The target was a bacterial enoyl-(acyl carrier protein) reductase.

Target sequence: MDAVTAELGTPAILINNAAHSTRDGYLNLAAKTLDDHYAVNMRATFLLSVEFARRFRKSKNTNGRIINLTSGQGLGPMPGELAYAATKGAISAFTLSISAELAPLGITVNAVNPGPTDTGWMNEEIRQELLPKFPLGRIGIPDDAARLVAFLVSEEAQWITGQILNSEGGFLRS

Starting minibinder sequence: LSEKFTIPVMIADKNGKPYLILLEVDEDGELKVLAAPDSETDESVEVDLSNFNIIVVDDKGHVYEKVEEDGKAKLKRIY

Predicted starting complex, target first:
């Protein structure tokens, strides 16, 4: 026990990548759908964030980072994703409030909206539908948002906290 | 990956209780849970990593995502 504790550093970076998402709509939304999205997207994110901060406060770390992955839920409606959009909106609100509490510890807290991103499940019909909506001329890939995450955890980003940042290639919602 | 390395990660159990795990990443990117120092159990933690969406940033600024390949959890560099 003691040797393992001594070898285990206190993390200085927390990335909350809660991504439970199932489709719904007003005809099908049920309590279980809400509970499942709450437990993964909100409850876990919130409790991990506060426990991270409590451990960071007791550590010798001086520069901490929390990055919360969100969605475009605040930039336009998301029909068929009612539970998901609601929980990602809650994460955005939490990011703003907790950033003020954690700033005295040297922790910045930001959210990243990666936009529509092809992680391997988009078929050609979906790609053709989405492609015209990206002014930068391509559909997002995981590398795109990861670049912003890498910047936000760097020392160069020390003055950025409480922000909801959109990394979505200018994705058009209308 | 060029060498084995170890990284601490915070995860939440089914009730939302956070705890720390220590992940070993081998040269092929395969993940193994070495320890859970906060766990109330004495056993090596039998954590099913398939239940977690893990993103890791190393000390050089590289960004990794956990993926599942052939029933094995691996880190894949995405930046």
């Amino acid at each position: 026990m003691d040797a393992v504790t001594a070898e285990l550093g206190t993390p200085a970076i927390l990335i909350n990548n809660a991504a439970h998402s199932t489709r719904d709509g007003y005809l099908n939304l049920a309590a279980k759908t809400l509970d499942d999205h709450y437990a993964v997207n909100m409850r876990a994110t919130f409790l991990l964030s506060v426990e991270f901060a409590r451990r960071f406060r007791k550590s010798k770390n001086t520069n901490g980072r929390i990055i919360n992955l969100t969605s475009g839920q605040g930039l336009g409606p998301m029909p068929g994703e009612l539970a998901y959009a609601a929980t990602k909106g809650a994460i955005s609100a939490f990011t703003l409030s907790i950033s003020a509490e954690l700033a005295p510890l040297g922790i910045t807290v930001n959210a990243v909206n990666p936009g529509p991103t092809d992680t391997g499940w988009m078929n050609e019909e979906i790609r053709q539908e989405l492609l015209p909506k990206f002014p930068l001329g391509r559909i997002g890939i995981p590398d795109d948002a990861a670049r912003l995450v890498a910047f936000l955890v760097s020392e160069e980003a020390q003055w950025i906290t409480g922000q909801i940042l959109n990394s979505e290639g200018g994705f058009l919602r209308s | 990956l060029s060498e084995k390395f170890t990284i601490p990660v915070m995860i939440a159990d089914k009730n939302g209780k956070p705890y720390l795990i220590l992940l070993e990443v081998d040269e092929d990117g395969e993940l193994k849970v070495l320890a859970a120092p906060d766990s109330e159990t004495d056993e090596s933690v039998e954590v099913d990593l398939s239940n977690f969406n893990i993103i890791v940033v190393d000390d050089k600024g590289h960004v990794y995502e956990k993926v599942e390949e052939d029933g094995k959890a691996k880190l894949k560099r995405i930046y």

All structures and binding outcomes described here were predicted by computation, and none came from an assay.

The first mutant, L20M/I78K, was predicted to bind far less avidly than its parent, the starting design. In the parent, binder L20 on strand 2 lay against target L8 and P11, while binder I78 on strand 6 rested on target P142 and A146. The mutant could not be placed reliably on the target. A charged lysine plausibly suited the nonpolar patch poorly, but its effect could not be separated from that of the more flexible methionine.

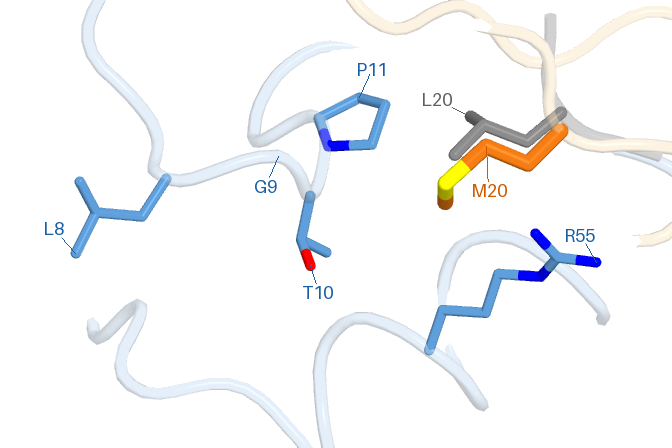
L20M beside target L8, G9, T10, P11 and R55, with the old side chain in gray, the new one in orange and target residues in blue. The close-ups each come from a single predicted structure, whose polar contacts are dashed; the text counts only contacts that most of the models share.

With I11T alone, affinity was expected to fall sharply. Binder I11, on strand 1, only grazed target L48, yet the mutant had no dependable bound arrangement. So slight a contact did not explain so large a loss, and the parent was kept.

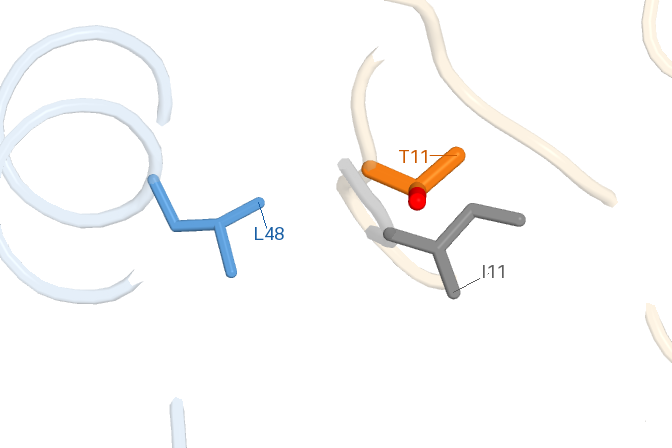
I11T near target L48, with the mutant laid onto the parent's pose.

Following M10K/D38Q, the modelled complex showed severely impaired binding. Binder M10 on strand 1 had nestled among L48, E51, F52 and R55 of a target helix, and binder D38 on strand 3 had formed a salt bridge with the same R55. No trustworthy pose emerged for the mutant. Lysine would bring a positive charge toward hydrophobic side chains and an arginine, while glutamine would remove that arginine's acidic partner, so either mutation could have been responsible.

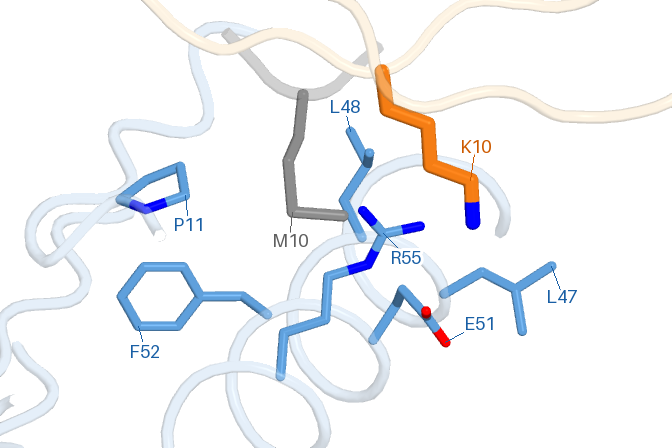
M10K among target P11, L47, L48, E51, F52 and R55, with the mutant laid onto the parent's pose.

For I11T/P37E, the predicted outcome was a tighter binder than the parent. Binder T11 brushed target L48 just as isoleucine had. On strand 3, binder E37 preserved the proline's contact with target L8 and added a salt bridge to target R55. The binder shifted, so that its D42 also paired with R55 and its L20 leaned against that arginine. A backbone hydrogen bond to target R43 passed from binder K14 to N15, while binder P8 and P18 drew away from target P11 and L48, respectively.

Since I11T alone had fared so badly, the glutamate was the likelier source of the gain, its methylene groups suiting the leucine and its carboxylate the arginine. Both mutations were carried forward in the new parent.

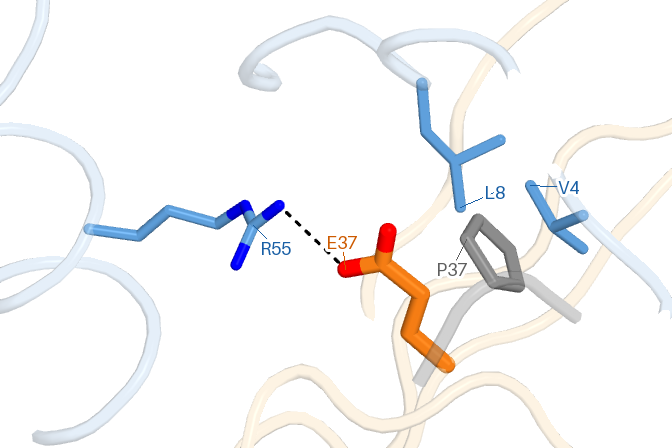
P37E with target V4, L8 and R55.

The next mutation modelled was P18R, and it appeared to impair binding. Binder P18 on strand 2 had sat against target L47 and E51, whereas the arginine formed a salt bridge with target E7 in a different binding pose. The long, charged side chain probably could not replace a compact ring against the helix, and the new ion pair did not appear to compensate.

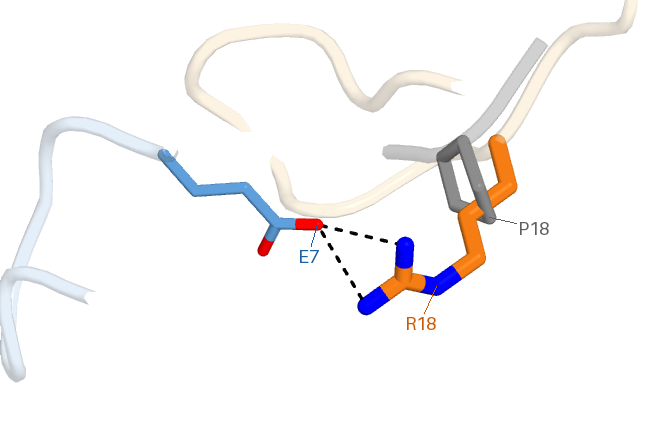
P18R and target E7, with the parent binder laid onto the new pose.

Compared with the parent, E37D ranked lower for predicted binding. The shorter acid lost both the salt bridge to target R55 and the contact with target L8. It instead hydrogen-bonded to the backbone of target A3 and V4 and lay against the like-charged target D2. Binder L20 also left R55 for target V4. Negative charge alone thus seemed insufficient at position 37, where the reach of glutamate apparently mattered.

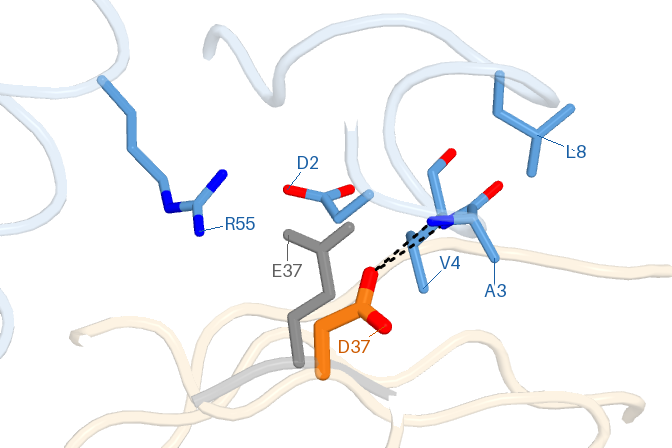
E37D with target D2, A3, V4, L8 and R55.

The A12F mutant was likewise expected to bind less avidly than the parent. Binder A12 on strand 1 had fitted against target A44 and L48, while phenylalanine spread across target L47, L48 and E51. Binder S39 gained hydrogen bonds to target E51 and R55, but binder E37 and L20 lost their hold on R55, and binder N15 its bond to target R43. The bulky ring probably displaced interactions that a methyl group had allowed.

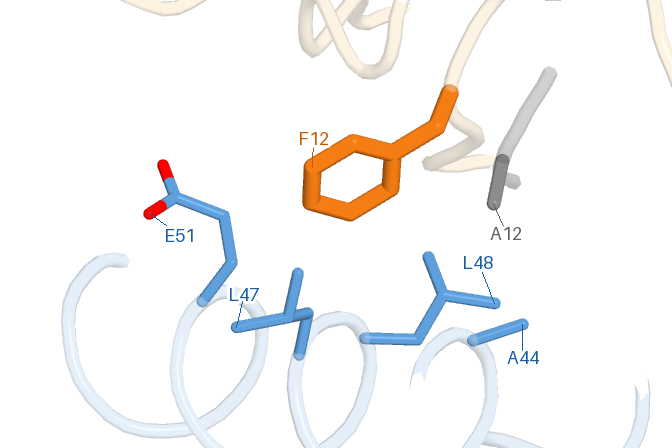
A12F against target A44, L47, L48 and E51.

With L22V/S44D, affinity was predicted to stay about the same. Binder L22 on strand 2 had touched target L8, and the smaller valine met target M1 and V4 instead. In a binder loop, S44 had no lasting partner, and aspartate only skimmed target M1. Binder P8 picked up target L8 and P11. One set of nonpolar contacts seemed to have been traded for another, and neither mutation was retained.

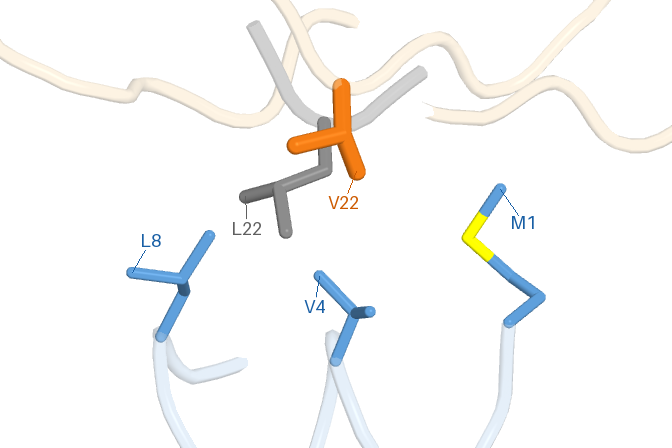
L22V with target M1, V4 and L8.

Following G61Y, the computed complex showed improved binding. Binder G61 on strand 5 had made only glancing contact with target A146, V149 and A150, whereas tyrosine settled against target V153 and S154. The pose shifted, bringing binder P8, P18 and A35 onto target P11, L48 and L8, respectively, although some contacts lapsed, including the hydrogen bond from binder N15 to target R43. The aromatic ring presumably covered surface that glycine could not reach. This mutant became the parent.

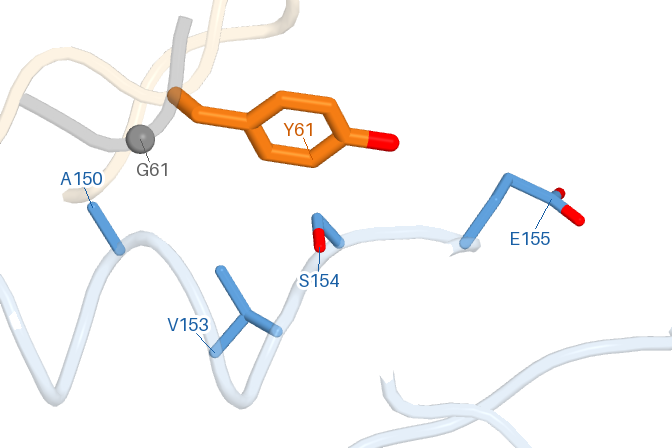
G61Y near target A150, V153, S154 and E155, with the previous binder laid onto the new pose.

For Y61H/Y79W, the prediction was a looser binder than the parent. Binder H61 still met target V153 and S154, though with a smaller, more polar ring. On strand 6, binder W79 kept the tyrosine's contacts with target A146 and R147 but lost target A150. Either substitution might have worsened the fit along this helix, and they were not tried separately.

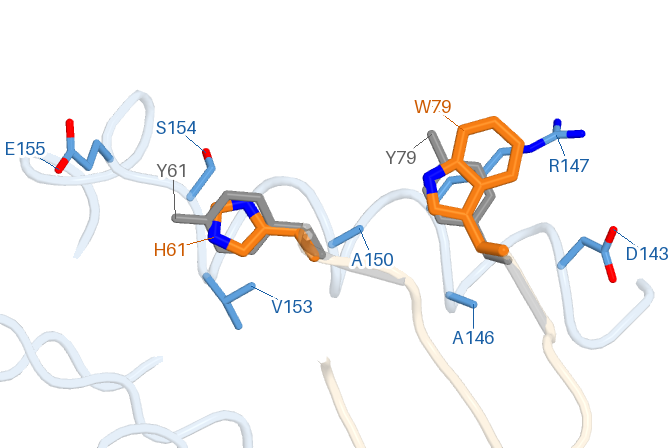
Y79W and Y61H with target D143, A146, R147, A150, V153, S154 and E155.

When I55F was modelled, it appeared to weaken binding. Binder I55 on strand 4 lay against target I15 and N17, as did its replacement. Elsewhere, binder A35 lost target L8, while other contacts formed, including that of binder L20 with target R55. These changes did not readily explain the decline, although a rigid, flat ring may have fitted less well than an aliphatic chain.

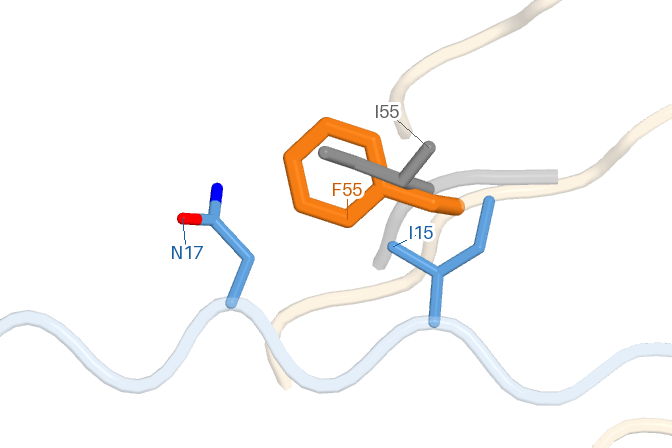
I55F against target I15 and N17.

Set against the parent, I54F ranked higher for predicted binding. This neighbouring binder position on strand 4 scarcely reached target N17 with either side chain. The differences lay elsewhere: binder A12 came against target A44 and L48, binder N15 regained its backbone hydrogen bond to target R43, and binder D42 no longer sat close to the like-charged target E51. Binder M10, however, lost target L48. The phenylalanine probably acted indirectly, by adjusting how the binder's strands sat on the target, and it was carried forward.

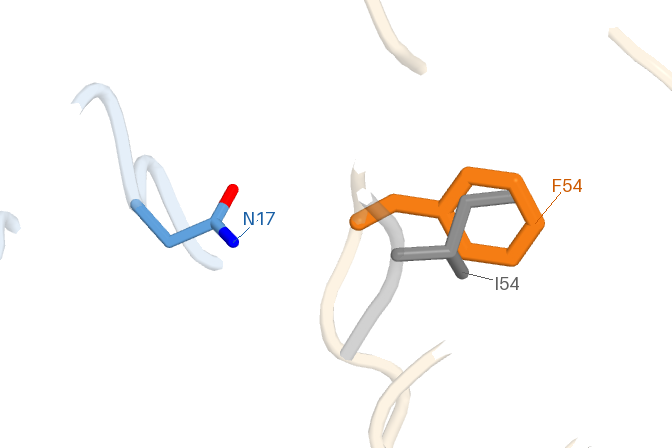
I54F near target N17.

The P8V/Y61V mutant was expected to bind far less avidly than this new parent. Binder P8 on strand 1 had rested on target P11, and binder Y61 on target V153 and S154. With both replaced, no reliable complex was obtained. Valine generally suits strands, but it may have lacked the shape of proline, the reach of tyrosine, or both.

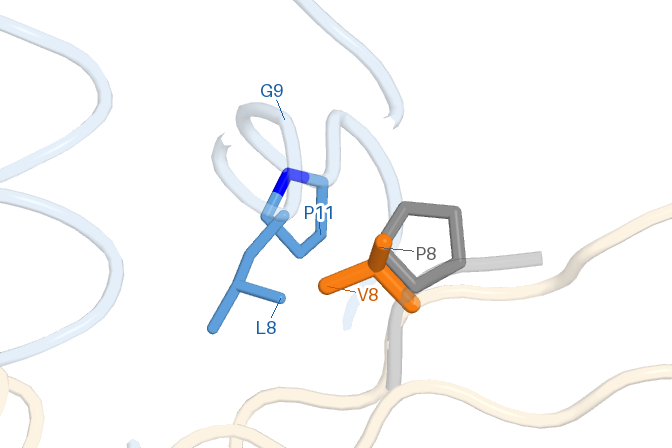
P8V near target L8, G9 and P11, with the mutant laid onto the parent's pose.

With I55M, predicted affinity stayed essentially level. Binder M55 maintained the isoleucine's contacts with target I15 and N17, although binder V57 lost touch with target I15. Taken with I55F, this suggested that the site accepted a flexible nonpolar chain more readily than an aromatic ring. The parent kept its isoleucine.

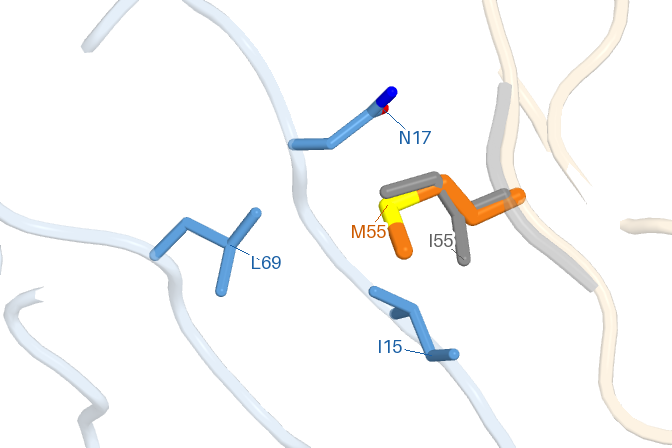
I55M with target I15, N17 and L69.

Following L22Y, the modelled complex showed about the same binding as the parent. Binder Y22 lay against target T5 and L8, as leucine had. Binder T6 gained contact with target L8, while binder S39 parted from target E51. Position 22 thus seemed tolerant of side-chain size, and the mutation was not adopted.

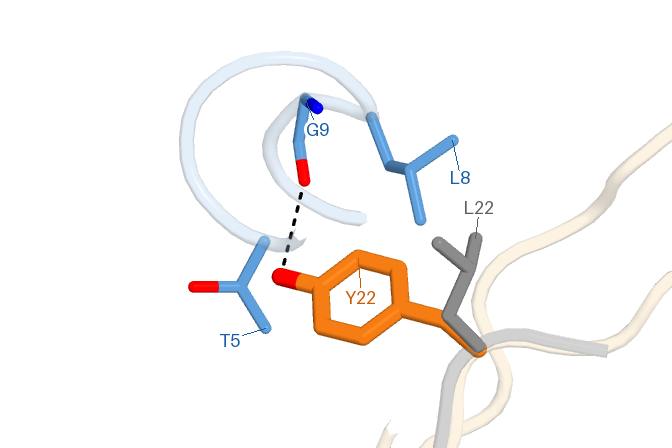
L22Y with target T5, L8 and G9.

The best design of the series was I11T/P37E/I54F/G61Y, which was predicted to bind far better than the starting design and had a confidently modelled interface.

Final sequence: LSEKFTIPVMTADKNGKPYLILLEVDEDGELKVLAAEDSETDESVEVDLSNFNFIVVDDKYHVYEKVEEDGKAKLKRIY

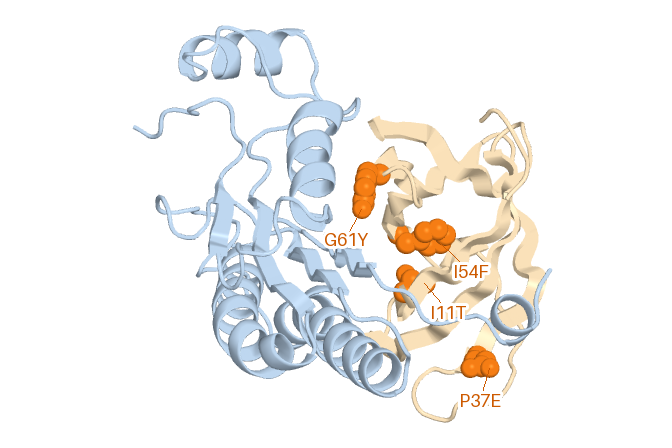
The whole final complex, with the target in pale blue, the binder in pale orange and the side chains that differ from the start as orange spheres.

Overall, the predictions favored a broad, mostly nonpolar binder face with acidic partners for target R55. Glutamate at binder position 37 reached that arginine, supported by binder D42. Binder M10, A12 and P18 covered the target helix from A44 to F52, with compact side chains preferred at 12 and 18, while binder P8, L20 and the more permissive L22 covered the region of target L8 and P11. Isoleucine or methionine at binder position 55 suited target I15 and N17. Binder Y61, V63, I78 and Y79 lined the target from P142 to S154, where the tyrosine at 61 outperformed glycine. Phenylalanine was favored at binder position 54 despite making little direct contact.

The predictions disfavored a shorter acid at binder position 37, phenylalanine at 12 or 55, and arginine at 18. Threonine at 11 was tolerated alongside E37 but was strongly disfavored alone. Lysine at the nonpolar positions 10 and 78, and replacement of P8, L20, D38, Y61 or Y79 in the binder, also warranted caution, although that evidence came only from double mutants.